The site on this CZB domain-containing protein from Gammaproteobacteria posed a problem of mixed chemistry. Its largely helical surface set greasy side chains beside acidic and basic ones, so a nanobody had to cover the former without stranding the latter away from water. All structures and binding effects described here were computed, and none was measured.

Target sequence: MQHVIYNAATASFLNTTKLDHAVWKSSVYQLIEKPQHNHSVNSHTECRLGQWYFKGFGAENYQHLSNFKALDAPHKAVHEAGKAALNARQKGNLPEMVKQLHSMEDASMRVVHCIDNLMRDVYRA

Starting nanobody: QVQLVESGGGLVQAGGSLRLSCAASGFTFDSYFLYWYRQAPGKEREWVAAIDLQTGSTEYADSVKGRFTISRDNAKNTVYLQMNSLKPEDTAVYYCYVPGSRGYWGQGTQVTVSA

Predicted starting complex, target first:
Amino acid sequence: MQHVIYNAATASFLNTTKLDHAVWKSSVYQLIEKPQHNHSVNSHTECRLGQWYFKGFGAENYQHLSNFKALDAPHKAVHEAGKAALNARQKGNLPEMVKQLHSMEDASMRVVHCIDNLMRDVYRA
Amino acid sequence: QVQLVESGGGLVQAGGSLRLSCAASGFTFDSYFLYWYRQAPGKEREWVAAIDLQTGSTEYADSVKGRFTISRDNAKNTVYLQMNSLKPEDTAVYYCYVPGSRGYWGQGTQVTVSA
């Protein structure tokens, strides 16, 4: 009973983190448009998914799943590429900024695929 | 209703050229970026090229660098991908993508390069 409740709640949580991720990317593009803006974006360990993954319920209950393990690398890549794009913008290195934005988008597609696969695993557990 | 419509695909022999178009409706290309992606049968969608529409900065995948060129016509609200020296491995469905909260993808246009 409790295991089924936690798995259903986990799947719902993971689904909402796809929206958080989309909003996070939009913030990167907004900060590029306004280069004087002093707001930063969070790291992959600071967002809700990161907290769940490293310190929360996910770390305690799902570390054995291959799709859980597979999530960290692309998730980190999204946040690092977005931050690197903002740094490149600040330095006026526009070719590097575009390269980092493309890397962020490619990693983001992998994160969504990993989240979807993990949601399926959690529903079956 | 925001839409992106790709056109200009077709069948061409290796060494040939095509020019793809990405036309926007429901908004103007005052967004920051437009990306071209492609997807060959049985493969993952891969990035091909990008343009920063504010600055004109471009970047290309290594596999197409020197052969493909992005350009734009703001009066027609259209971005182009000029593809020269086409190879059979360029065969794919080509998509344009404008990022945002959801992002907007076109429906794709088929490019087939015969040997």

Numbering runs sequentially along each chain, rather than by an antibody scheme. Substitutions always refer to the binder, and the baseline is the best design up to that point.

At the outset, binder Phe33 in CDR1 lay against target Tyr29, Ile32, Met97 and Leu101. Binder Tyr35, Tyr37 and Tyr97 formed hydrogen bonds to target Tyr29, Asp106 and Glu105, respectively.

## Design 1

Predicted affinity improved after Tyr32Lys/Ser57Met. In CDR2, Ser57 had only grazed target Leu94, whereas methionine rested against both Leu94 and Pro95. In CDR1, lysine made less contact with target Glu33 than tyrosine had. The added hydrophobic contact was the likelier cause, although neither substitution was tested alone. Both entered the baseline.

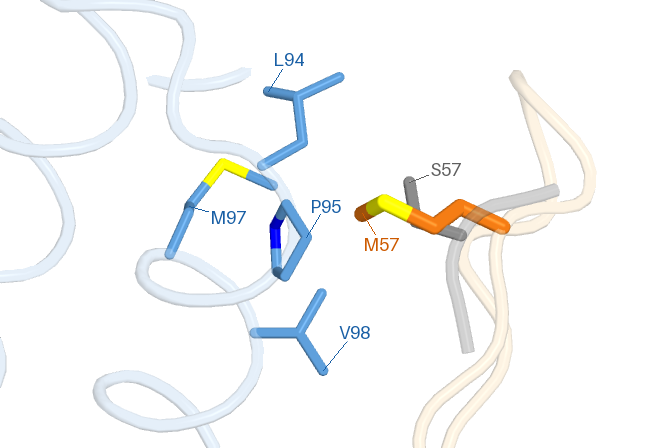
Ser57Met near target Leu94, Pro95, Met97 and Val98, with the old side chain gray, the new one orange and target residues blue. Only one of the repeated predictions is pictured each time, with dashes for its possible hydrogen bonds; the text goes by what most predictions agree on, which may be fewer bonds.

## Design 2

Relative to the baseline, Asp30Ser/Lys32Tyr/Met57Ser was predicted to bind worse. Binder positions 30 and 32 now had no lasting contact, and Ser57 merely brushed target Leu94, Pro95 and Val98. Serine was probably too short and polar to replace methionine there.

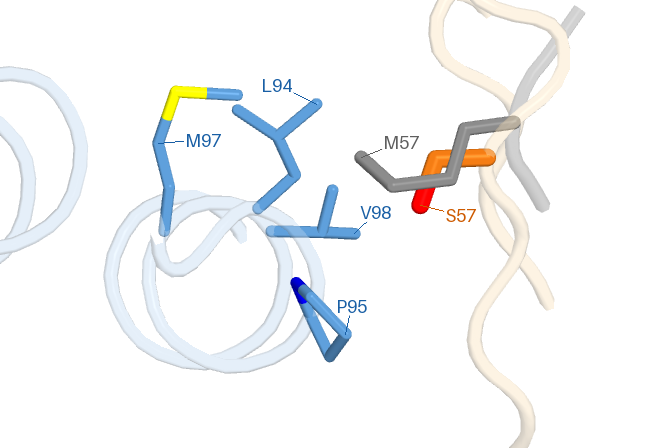
Met57Ser beside target Leu94, Pro95, Met97 and Val98.

## Design 3

Lys32Tyr/Tyr35Ile/Asp52Gln greatly loosened the modelled grip. No reliable binding arrangement emerged, so only the old contacts offered clues. Binder Tyr35 had hydrogen-bonded to target Tyr29 and leaned on Glu105, while the other two residues had hardly touched the target. Isoleucine lacked both the ring and the hydroxyl, making it the leading suspect.

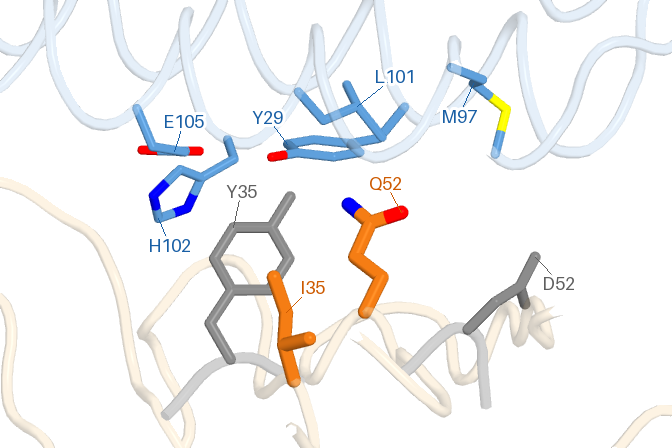
Tyr35Ile and Asp52Gln with target Tyr29, Met97, Leu101, His102 and Glu105.

## Design 4

The computed verdict on Ser31Asp/Gln54Asp/Met57Ser was reduced binding. Neither new aspartate held a contact, and position 54 lost its faint touch on target Glu33. Ser57 again gave up methionine's packing on target Leu94 and Pro95, a plausible source of the decline.

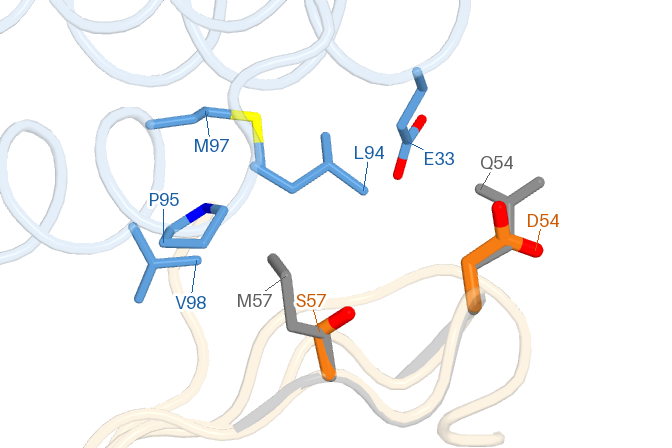
Met57Ser and Gln54Asp with target Glu33, Leu94, Pro95 and Val98.

## Design 5

Expected affinity fell sharply after Asp30Ser/Ser31Asp/Phe33Leu, and the binder could not be placed with confidence. Of these CDR1 residues, only Phe33 had engaged the target steadily. A smaller leucine may have underfilled its hydrophobic patch, but the accompanying substitutions could also have disturbed the loop.

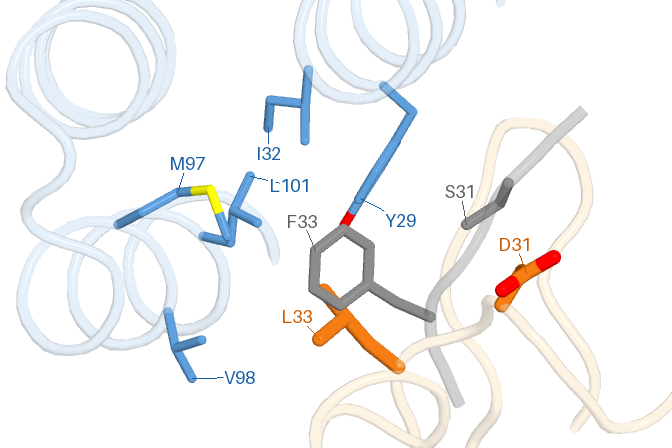
Phe33Leu and Ser31Asp with target Tyr29, Ile32, Met97 and Leu101.

## Design 6

Against the baseline, Ser31Tyr/Pro99Leu/Gly100Gln was predicted to bind far worse, with no dependable pose. In CDR3, Pro99 had rested on target Tyr29, and Gly100 had skimmed Ala22 and Ser26. Proline restricts a backbone and glycine permits unusual turns, so replacing both may have reshaped the loop.

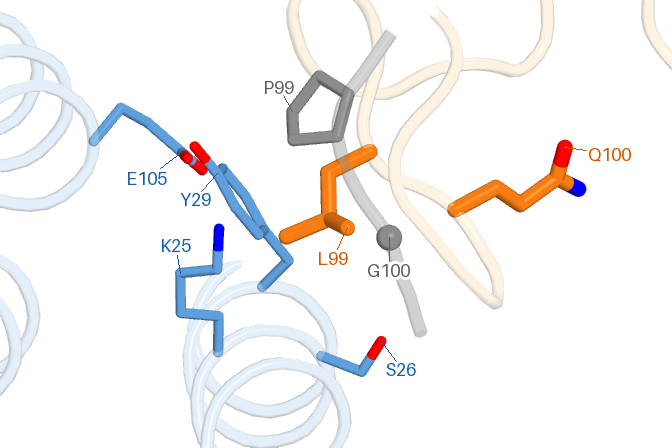
Pro99Leu and Gly100Gln near target Lys25, Ser26, Tyr29 and Glu105.

## Design 7

Gln54Glu/Met57Ser weakened the modelled hold severely, leaving the pose uncertain. The pair removed the methionine that had covered target Leu94 and Pro95 and put an acid where glutamine had approached target Glu33. Lost packing and repulsion may have compounded each other.

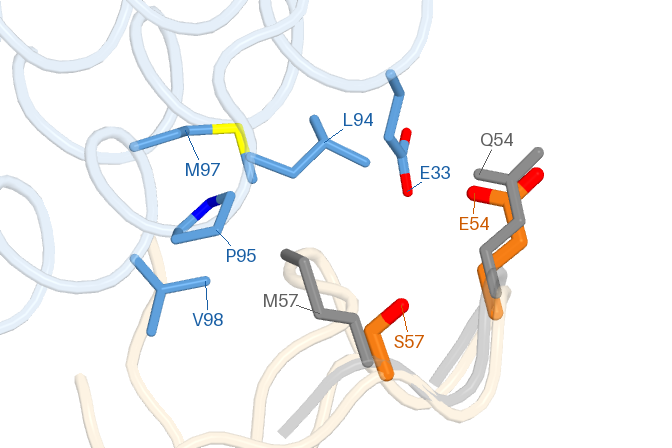
Met57Ser and Gln54Glu with target Glu33, Leu94, Pro95 and Val98.

## Design 8

For Lys32Tyr/Gln54Glu, the prediction was essentially unchanged binding. Binder Glu54 sat near the like charge of target Glu33, and Met57 lost contact with target Pro95. However, Tyr32 settled against target Glu33 and Ser31 against target Tyr29, perhaps compensating. Glu54 was thus tolerable in this setting, and Lys32 appeared dispensable. The baseline stayed.

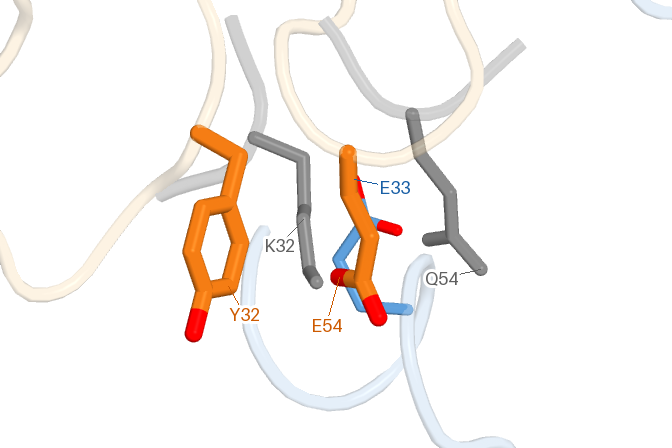
Lys32Tyr and Gln54Glu beside target Glu33.

## Design 9

Computed affinity dropped steeply after Tyr35His/Gln54Arg, and no trustworthy pose remained. Arginine might have complemented target Glu33, but any such benefit was insufficient. Histidine, though aromatic and polar, is shorter than tyrosine and may have failed to reach target Tyr29.

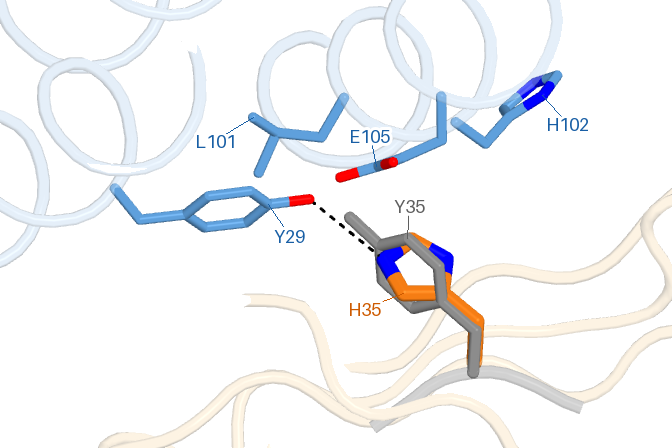
Tyr35His among target Tyr29, Leu101, His102 and Glu105.

## Design 10

Compared with the baseline, Phe33Lys/Tyr97Lys/Pro99Tyr was expected to bind much worse, and its placement was unresolved. Lys33 brought charge to a hydrophobic patch, Lys97 replaced the CDR3 tyrosine bonded to target Glu105, and Tyr99 added bulk where proline had met target Tyr29. Any of these could have been responsible.

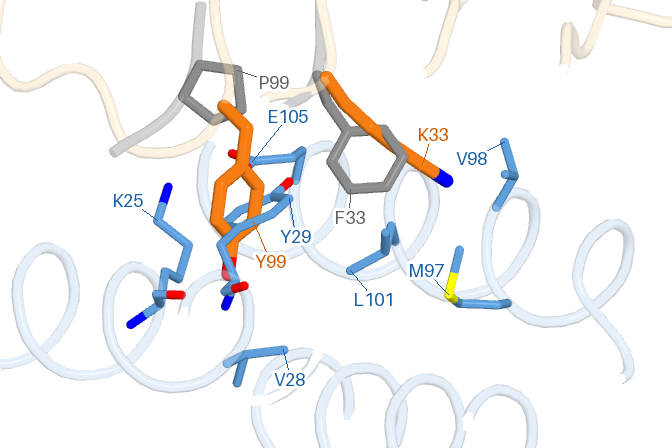
Phe33Lys and Pro99Tyr, with the variant laid onto the earlier design's pose, near target Lys25, Tyr29, Met97 and Leu101.

## Design 11

Glu59Thr/Tyr97Lys made the predicted grip much looser, with no credible pose. Glu59 in CDR2 had lain against target Val98, and binder Tyr97 had both packed against and hydrogen-bonded to target Glu105. Lysine offered an opposite charge to that glutamate, but a flexible chain may have been a poor substitute for a ring holding its hydroxyl in place.

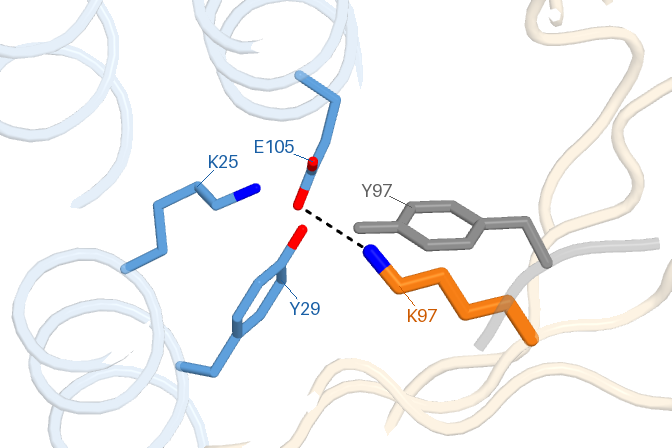
Tyr97Lys near target Lys25, Tyr29 and Glu105.

## Design 12

The modelled verdict on Ser31Glu/Asp52Trp/Ser101Tyr was improved binding. Asp52 in CDR2 had scarcely reached target Met97, whereas tryptophan spread across Ile32, Arg89, Leu94 and Met97. In CDR3, Tyr101 exchanged serine's glancing contacts with target Ala22 and Ser26 for packing on Val23. Binder Glu31 came to rest against target Glu33 despite their like charges.

The two rings probably helped by burying more nonpolar surface, although no substitution was isolated. All three joined the baseline.

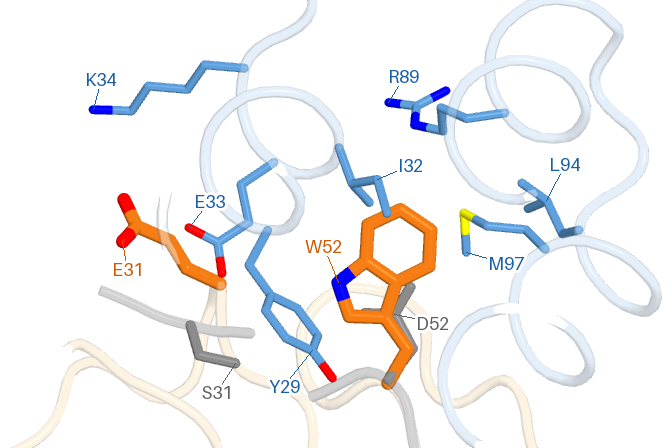
Asp52Trp and Ser31Glu with target Ile32, Glu33, Arg89, Leu94 and Met97.

## Design 13

Predicted affinity was greatly reduced after Glu31His/Phe33Ile/Tyr35Arg, and the binder found no convincing position. Removing the acid beside target Glu33 did not make up for the other changes. Both CDR1 rings that had contacted target Tyr29 were gone, and arginine may have been costly to bury.

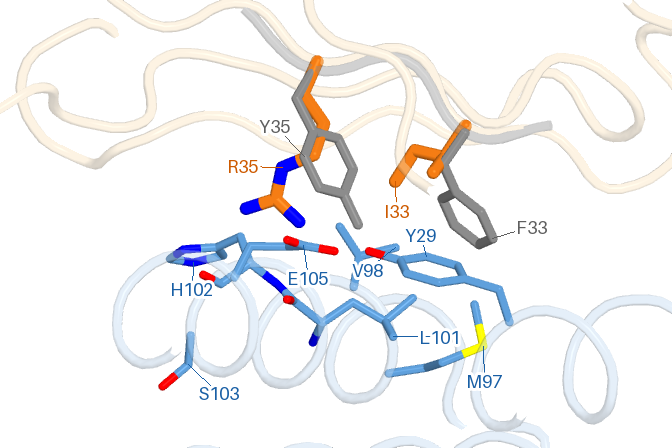
Phe33Ile and Tyr35Arg, with the variant laid onto the earlier design's pose, near target Tyr29, Met97, Leu101 and Glu105.

## Design 14

Relative to the baseline, Tyr35Leu/Tyr101Phe was predicted to bind worse, although it kept a pose. Binder Phe101 retained contact with target Val23 and added Leu19. Binder Leu35 lost the hydrogen bond to target Tyr29 and only grazed Glu105, which pointed to position 35 as the likelier cost.

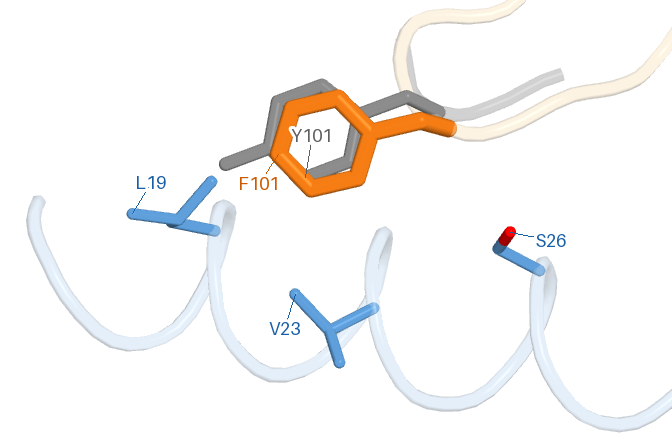
Tyr101Phe near target Leu19, Val23 and Ser26.

## Design 15

Tyr35Glu/Glu59Leu/Tyr97Val drastically loosened the computed hold, and no pose could be trusted. Both tyrosines that had met target Glu105 were removed, one for a potentially repulsive acid and the other for a short side chain unable to hydrogen-bond. Whether Leu59 suited target Pro95 and Val98 could not be judged.

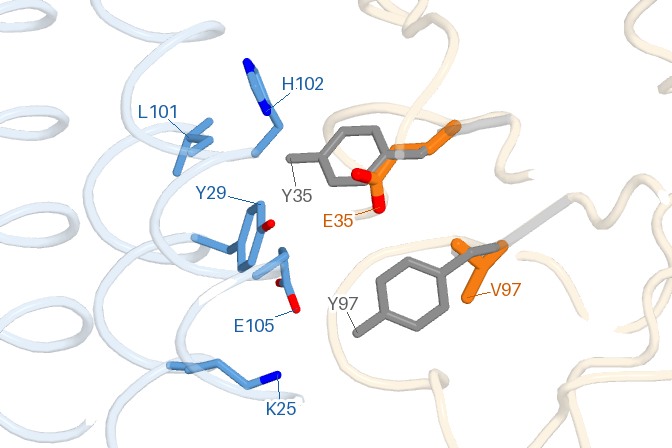
Tyr35Glu and Tyr97Val, with the variant laid onto the earlier design's pose, near target Tyr29, His102 and Glu105.

## Design 16

For Phe33Leu/Tyr97His/Pro99Leu, the prediction was much weaker binding, without a settled pose. Binder Phe33 and Pro99 had both rested on target Tyr29, and histidine may have been too short to preserve the bond to target Glu105. Several neighboring contacts were therefore at risk together.

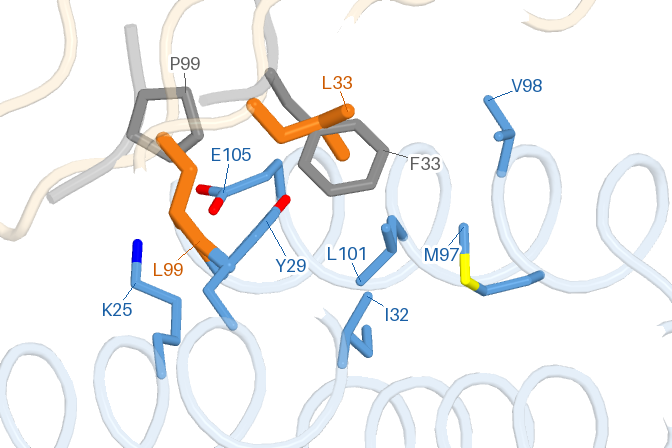
Phe33Leu and Pro99Leu with target Tyr29, Ile32, Met97 and Leu101.

## Design 17

Expected affinity was about the same after Phe33Leu/Tyr101Asp/Arg102Tyr. Binder Leu33 kept target Tyr29 but lost Ile32, Met97 and Leu101. In CDR3, Asp101 traded packing on target Val23 for a hydrogen bond to Ser26, and Tyr102 reached target Leu19, where arginine had made no steady contact. Binder Lys32 also gained a salt bridge to target Glu33.

These gains may have offset the losses, so Phe33Leu alone need not explain the declines in designs 5 and 16. The baseline was retained.

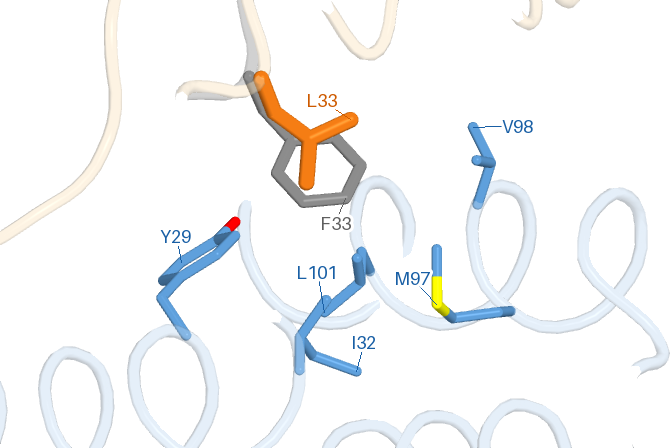
Phe33Leu among target Tyr29, Ile32, Met97, Val98 and Leu101.

## Design 18

Against the baseline, Glu31Tyr/Gly100Ser was predicted to bind about equally well. Tyr31 removed the like-charge pairing with target Glu33 but also most of the contact, while Ser100 lost glycine's slight touch on target Ser26. Neither original residue appeared essential, and neither substitution was kept.

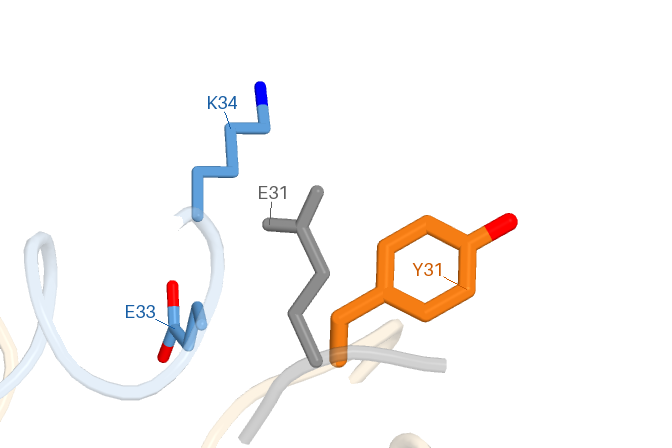
Glu31Tyr beside target Glu33 and Lys34.

## What the predictions favored

Design 12 was the best overall, carrying Ser31Glu/Tyr32Lys/Asp52Trp/Ser57Met/Ser101Tyr relative to the start. It was predicted to bind far better than the starting nanobody, with moderate confidence in its interface.

Final nanobody: QVQLVESGGGLVQAGGSLRLSCAASGFTFDEKFLYWYRQAPGKEREWVAAIWLQTGMTEYADSVKGRFTISRDNAKNTVYLQMNSLKPEDTAVYYCYVPGYRGYWGQGTQVTVSA

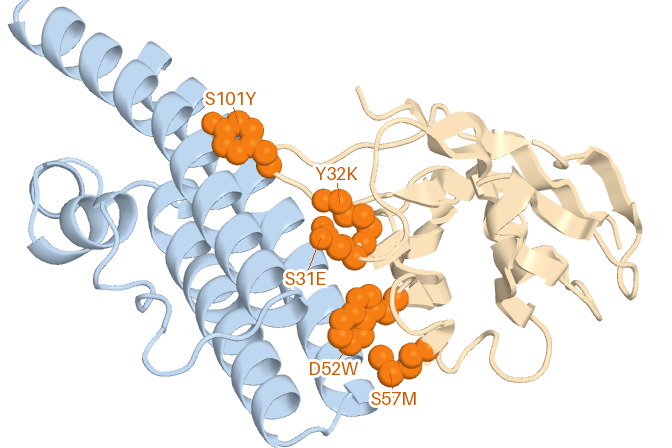
The whole final complex, with the target pale blue, the binder pale orange and side chains that differ from the start as orange spheres.

The predictions favored keeping tyrosines at binder positions 35 and 97, hydrogen-bonded to target Tyr29 and Glu105, and proline at 99 against target Tyr29. Every design replacing one of them fared worse, though always with other substitutions present. Binder Phe33 covered its hydrophobic patch more fully than leucine, which was tolerated only alongside new contacts elsewhere. Framework Tyr37, Trp47 and Trp105 contacted target Asp106, His102 and Met109, but were never varied.

Around that core, the models favored large, mostly nonpolar side chains: binder Trp52 and Met57 over the patch around target Leu94, and a ring at binder position 101 against target Val23, though that last contact could be traded for others. Binder positions 31 and 32, near target Glu33, were more forgiving. The changes to avoid were shrinking Met57 to serine, putting charges in place of the central aromatic residues, and replacing several core contacts at once.